Interviewer: The target is a response regulator from the DPANN group, possibly one domain of it: MDEKGKILVAIVGSHVDTVTEISNYLETHGFKTVWAYLGNEAVPLCQSTHPDLIIMDVVMSGMGGFEVAKILPNQKFLFMTAMDELENKASTFRNSIGLIKKPIDFEELESKIKKHFKIPMKSIA

The starting minibinder is: SFEEEEKELEELAKQARELVKNKKFKEARKLWLEIGRRAQDFPEILDIARIGNADSYKEEEAN

In silico complex, binder last:
Amino acid sequence: MDEKGKILVAIVGSHVDTVTEISNYLETHGFKTVWAYLGNEAVPLCQSTHPDLIIMDVVMSGMGGFEVAKILPNQKFLFMTAMDELENKASTFRNSIGLIKKPIDFEELESKIKKHFKIPMKSIA
Amino acid sequence: SFEEEEKELEELAKQARELVKNKKFKEARKLWLEIGRRAQDFPEILDIARIGNADSYKEEEAN
């Protein structure tokens, strides 16, 4: 199996089961993943691994997703949150590709990622 | 117990490093992720797993 050239997705979130499930799902579907559980780990994780996208909780203790997105203006973000009302604020970030509501719908997640990277969905035979 | 879980997690981390040494990178990353899931009360082990998983991609590309 050829791991070179695969898209690398970073996942930063405070809920261990959510991070684990996203990582497992994406790895199974052709993506590489790195992960962290604290918001202040997002900047060094991005600097050391250069992910093509970071999926990040907006609401975290310490440094949240919007704060990290301001610090890393060239890093692409997909925000995640349980709070729908944050969608408008997420859309004000030039480096945001959107926001996904928790609990995560993995087909929606995969669709947003593939649309951003212009990867055909499996239904295109 | 707390001490038994810590020792078990440390042993799993050693196994993950051995998998990397043997170029079994996907297996190592699955083990790093499982360690991360279980090590929430052990911040040093959690850091080891996070870094080990990320570094495995660099090691895979170098080998």

All structures and binding outcomes here are computed, not measured.

The first candidate combines p.Glu5Arg and p.Glu6Lys in helix 1 with p.Phe42His in a loop. None of the original residues steadily touches the target. Tell me if this compromises binding.

Designer: It doesn't; predicted binding strengthens, and this candidate becomes the parent. The new residues make no steady contact either. Elsewhere, binder Leu33 reaches target Asn24, binder Gln40 hydrogen-bonds to target Asp17, and binder Arg37 leaves target Val16. The effect may be indirect, and no single mutation can take credit.

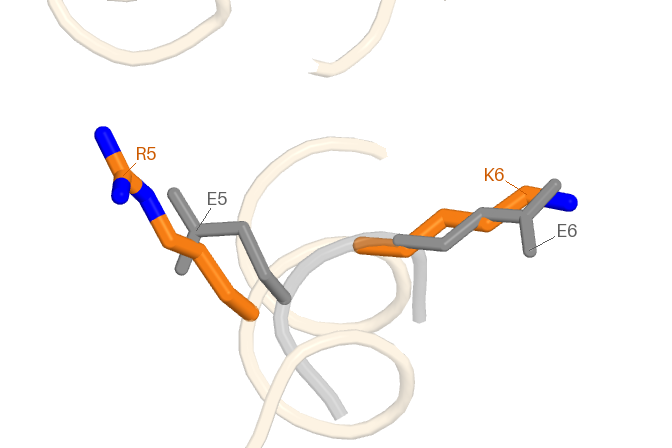
Close-up of p.Glu5Arg and p.Glu6Lys, with old side chains gray and new ones orange; target residues, otherwise blue, are too distant to appear. Each close-up shows one of several predicted models, with close polar atoms joined by dashes; the discussion ignores those that don't recur across predictions.

Interviewer: Binder Leu33, in helix 2, rests against target Thr20, Ser23, Asn24 and Trp35. Does p.Leu33Ser compromise recognition?

Designer: Yes, predicted recognition suffers severely, and no reliable binding arrangement emerges. Serine is probably too small and polar to cover that patch.

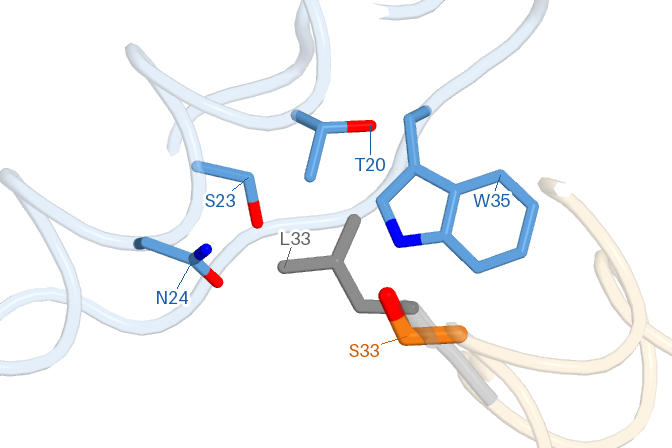
Mutation p.Leu33Ser beside target Thr20, Ser23, Asn24 and Trp35.

Interviewer: Binder Arg50, in helix 3, contacts target Trp35 and Ala36 and forms a salt bridge with target Glu41. Imagine the parent with only p.Arg50Ile. How would affinity compare?

Designer: Predicted affinity is higher, and this becomes the parent. Isoleucine keeps target Trp35 and Ala36 and trades Glu41 for Tyr37, suggesting that a compact hydrophobic group suits this aromatic patch. Binder Arg29 also pairs with target Glu3, and binder Arg37 regains target Val16, while the contacts with target Asn24 and Asp17 disappear.

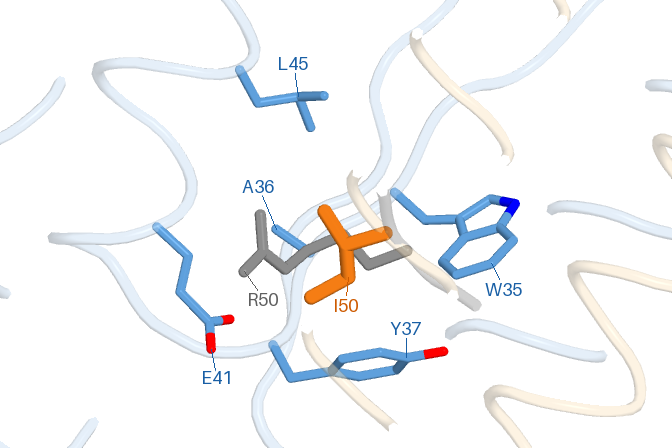
Mutation p.Arg50Ile beside target Trp35, Ala36, Tyr37 and Glu41.

Interviewer: Besides those Arg37 and Ile50 contacts, binder Asn53 in helix 3 touches target Trp35 and hydrogen-bonds to target Thr33's backbone. Is it correct that combining p.Arg37His, p.Ile50Val and p.Asn53Ala outperforms the parent?

Designer: No, it is predicted to underperform badly, with no convincing complex. All three side chains shorten, plausibly removing support, but their effects can't be separated here.

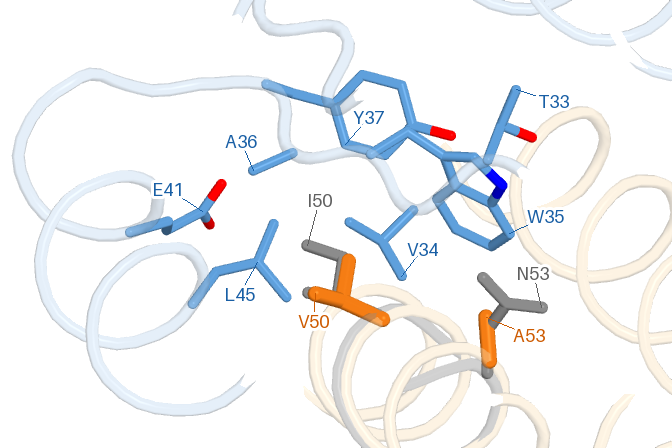
Mutations p.Ile50Val and p.Asn53Ala, overlaid on the parent's pose, near target Thr33, Trp35 and Tyr37.

Interviewer: After p.Asn53Phe alone replaces that partner of target Thr33 and Trp35, how well does the candidate bind?

Designer: Far less well, the prediction says, and its placement is uncertain. Phenylalanine's side chain cannot hydrogen-bond to the target backbone and may be too bulky.

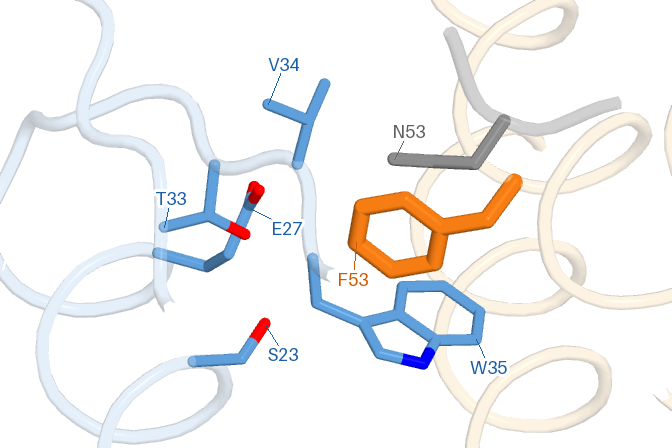
Mutation p.Asn53Phe beside target Thr33, Val34 and Trp35.

Interviewer: Binder Leu33 now touches target Thr20, Ser23 and Trp35. Tell me if p.Leu33Met compromises binding.

Designer: Yes, modelled binding falls sharply. Methionine keeps target Thr20 and Trp35 but misses Ser23, and binder Arg29 loses its salt bridge to target Glu3. Hydrophobicity alone seems insufficient; leucine's branched shape may matter.

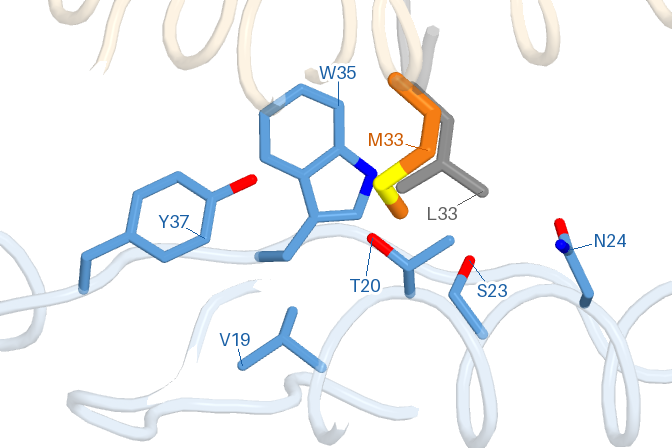
Mutation p.Leu33Met beside target Thr20, Ser23 and Trp35.

Interviewer: Binder Arg37 touches target Val16, while in helix 3, Asp47 sits near the like-charged target Glu41 and Ala49 meets target Trp35. Do p.Arg37Trp, p.Asp47Tyr and p.Ala49Met together compromise recognition?

Designer: Yes, predicted recognition is much poorer, with no dependable docking. Three larger side chains may crowd the interface, outweighing any relief of charge repulsion, though none is tested alone here.

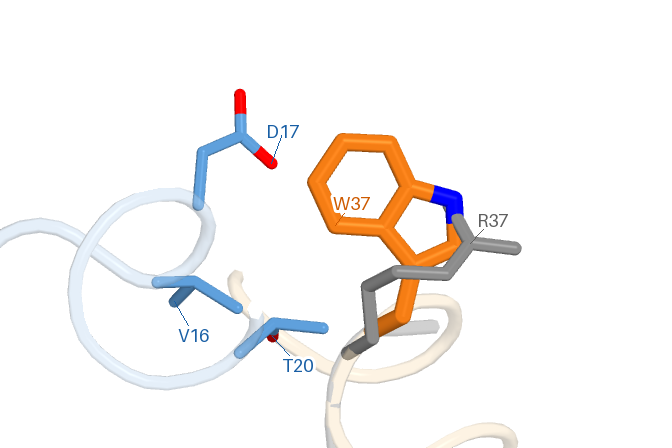
Mutation p.Arg37Trp, overlaid on the parent's pose, near target Val16, Asp17 and Thr20.

Interviewer: Imagine only p.Leu33Phe, replacing the leucine against target Thr20, Ser23 and Trp35. How would affinity compare?

Designer: Computed affinity is far lower. Phenylalanine touches the same residues, so its own contacts don't explain the drop. Binder Arg29 loses salt bridges to target Glu3 and Glu27, while binder Gln40 and Tyr57 gain contacts, so the ring may shift the binder.

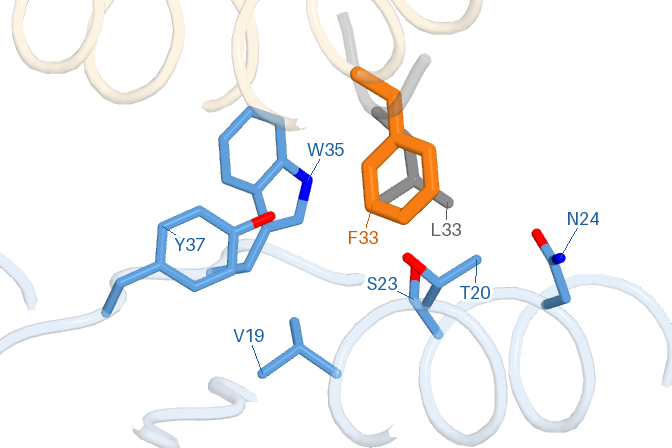
Mutation p.Leu33Phe beside target Thr20, Ser23 and Trp35.

Interviewer: Binder Tyr57, in helix 3, lies against target Leu8 and Lys32. Is it correct that p.Tyr57Glu outperforms the parent?

Designer: No, it is predicted to fall far short, without a trustworthy bound structure. Glutamate could in principle pair with that lysine, but probably makes a poor partner for the leucine and the lysine's hydrocarbon stem.

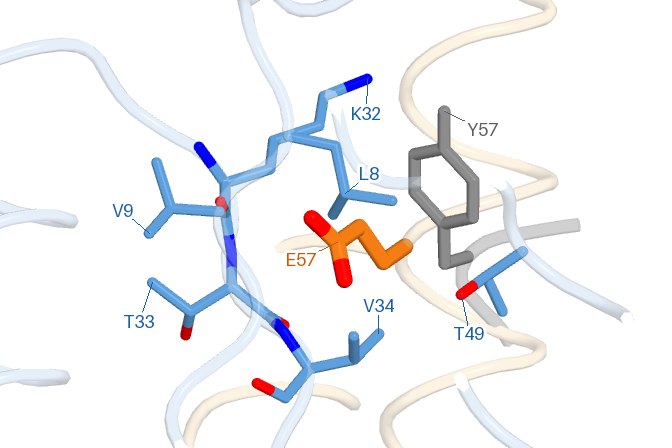
Mutation p.Tyr57Glu, overlaid on the parent's pose, near target Leu8 and Lys32.

Interviewer: Binder Ile50 spans target Trp35, Ala36 and Tyr37. After p.Ile50Val alone, how well does the candidate bind?

Designer: It is expected to bind much less well. Valine keeps those neighbors, but binder Ala49 loses target Trp35 as new contacts appear farther along helix 3. Removing one carbon may loosen the central packing, which could also contribute to the earlier result with p.Arg37His and p.Asn53Ala.

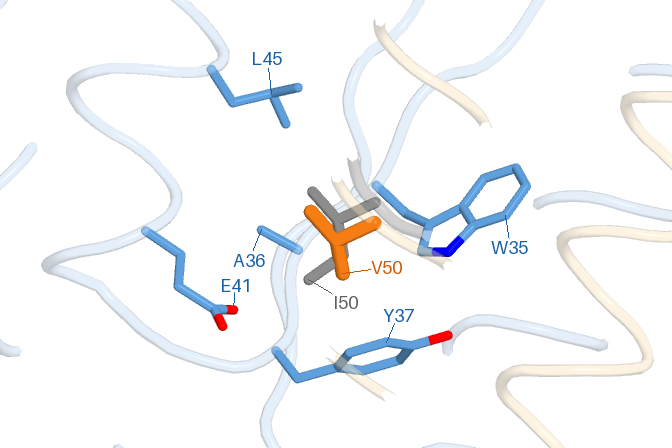
Mutation p.Ile50Val beside target Trp35, Ala36 and Tyr37.

Interviewer: Binder Lys26, in helix 2, grazes target Glu3. In helix 3, Asn53 engages target Thr33 and Trp35, and Ala54 brushes target Val34, Leu45 and Thr49. Tell me if combining p.Lys26Ala, p.Asn53Arg and p.Ala54Val compromises binding.

Designer: Yes, predicted binding drops steeply, and no clear binding mode remains. Losing the asparagine's hydrogen bond is a plausible cause, as with p.Asn53Phe, but the other mutations may contribute.

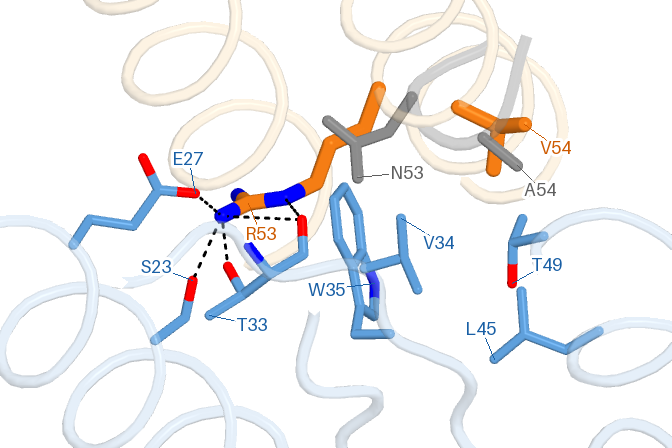
Mutations p.Asn53Arg and p.Ala54Val beside target Thr33, Val34, Trp35 and Leu45.

Interviewer: Binder Ala49 sits against target Trp35. Does p.Ala49Met alone compromise recognition?

Designer: Yes, modelled recognition deteriorates greatly, and the binder cannot be placed reliably. There is probably little room beside the tryptophan. This mutation does its damage even without p.Arg37Trp and p.Asp47Tyr.

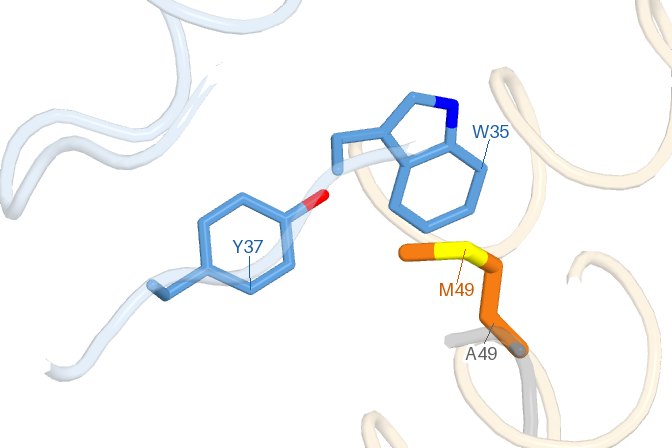
Mutation p.Ala49Met, overlaid on the parent's pose, near target Trp35 and Tyr37.

Interviewer: Binder Arg37 reaches from helix 2 to target Val16. With only p.Arg37Leu, how would affinity compare?

Designer: Predicted affinity is much lower, with no well-defined complex. Leucine ought to suit a valine neighbor, so that contact doesn't explain it. Arginine's reach or charge may matter.

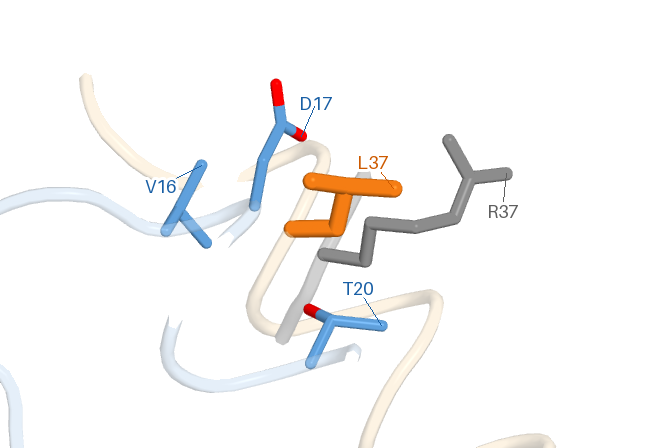
Mutation p.Arg37Leu beside target Val16, Asp17 and Thr20.

Interviewer: Is it correct that p.Ile50Leu, at the contact with target Trp35, Ala36 and Tyr37, outperforms the parent?

Designer: No, its predicted binding is far weaker. Leucine keeps target Trp35 and Ala36 but loses Tyr37, and binder Arg29 separates from target Glu3. The two side chains are isomers, so the branch position probably determines the fit.

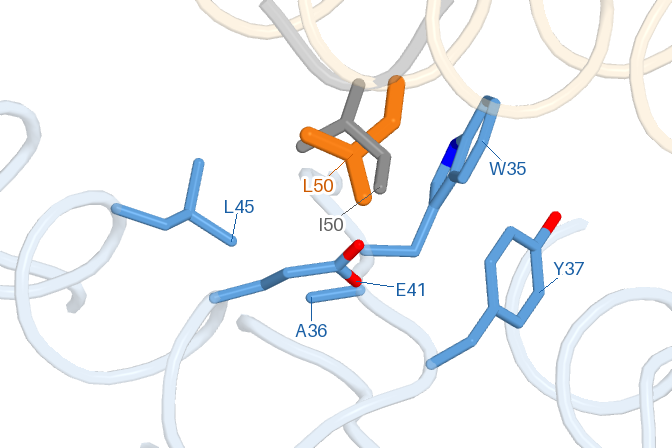
Mutation p.Ile50Leu beside target Trp35, Ala36 and Tyr37.

Interviewer: After p.Ile50Phe brings a ring to that same patch, how well does the candidate bind?

Designer: Much less well, by prediction. Phenylalanine keeps target Ala36 but exchanges Trp35 and Tyr37 for Glu41 and Leu45. Binder Asn53 switches its hydrogen bond from the backbone of target Thr33 to that of Trp35. The ring seems too large to sit where isoleucine does.

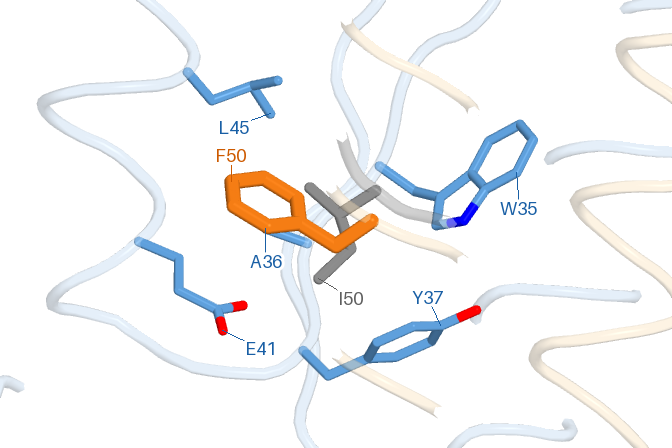
Mutation p.Ile50Phe beside target Trp35, Ala36, Tyr37, Glu41 and Leu45.

Interviewer: Binder Tyr57 covers target Leu8 and Lys32. Tell me if p.Tyr57Ile compromises binding.

Designer: No, predicted binding is about the same, though the parent keeps tyrosine. Isoleucine preserves both contacts, while binder Ile50 loses target Ala36. Given the glutamate result, nonpolar packing appears more important here than an aromatic ring.

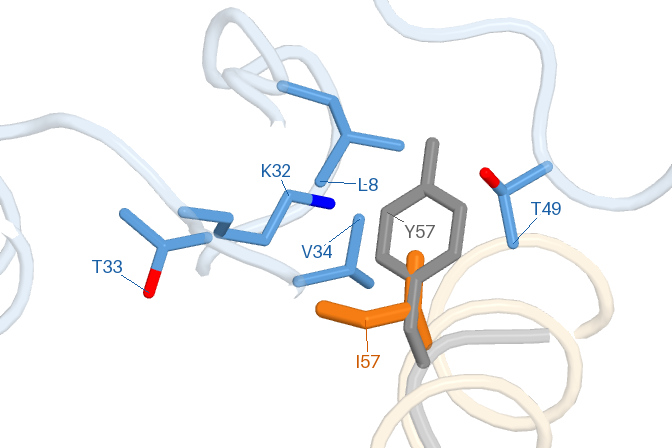
Mutation p.Tyr57Ile beside target Leu8 and Lys32.

Interviewer: Does p.Leu33Lys, replacing the leucine on target Thr20, Ser23 and Trp35, compromise recognition?

Designer: Yes, predicted recognition worsens, though less than with serine, methionine or phenylalanine. Lysine retains those contacts, hydrogen-bonds to target Ser23 and Asn24, and pairs with target Glu27. However, binder Arg29 loses its salt bridges to target Glu3 and Glu27, so the lysine may displace an existing partner.

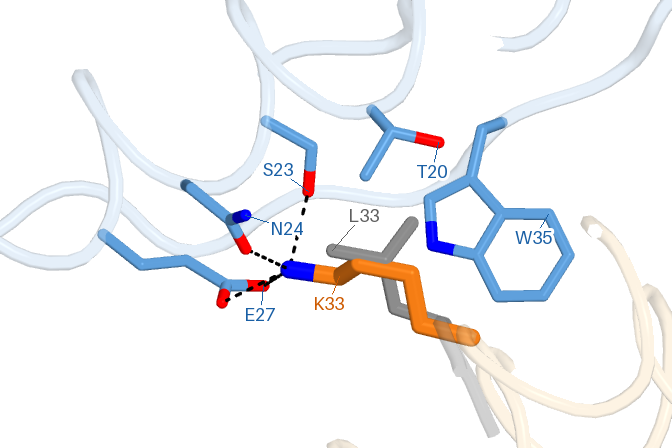
Mutation p.Leu33Lys beside target Thr20, Ser23, Asn24, Glu27 and Trp35.

Interviewer: Which design is best overall?

Designer: The one carrying p.Glu5Arg, p.Glu6Lys, p.Phe42His and p.Arg50Ile, which has a confidently modelled interface and is predicted to bind far better than the start: SFEERKKELEELAKQARELVKNKKFKEARKLWLEIGRRAQDHPEILDIAIIGNADSYKEEEAN

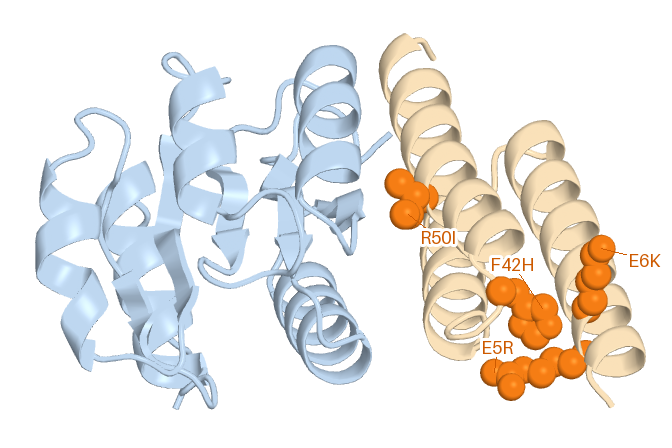
The final complex, with the target pale blue, the binder pale orange and side chains differing from the start as orange spheres.

Interviewer: What does this target want from a binder?

Designer: The predictions favor closely fitted packing around target Trp35, supplied by binder Trp32, Leu33, Ala49, Ile50 and Asn53. They prefer leucine at 33, a small residue at 49, isoleucine at 50 to reach target Tyr37, and asparagine at 53 to hydrogen-bond with target Thr33's backbone.

Around that center, they favor binder Arg37 against target Val16, and tyrosine or isoleucine at binder position 57 against target Leu8 and Lys32. Binder Arg29's salt bridges to target Glu3 and Glu27 look worth preserving, as do those from binder Glu60 and Glu61 to target Lys32, although no candidate mutates these positions.

They argue against bulk at binder positions 49 and 53, leucine at 37, glutamate at 57, and even conservative replacements for Leu33 and Ile50, where shape appears to count as much as hydrophobicity.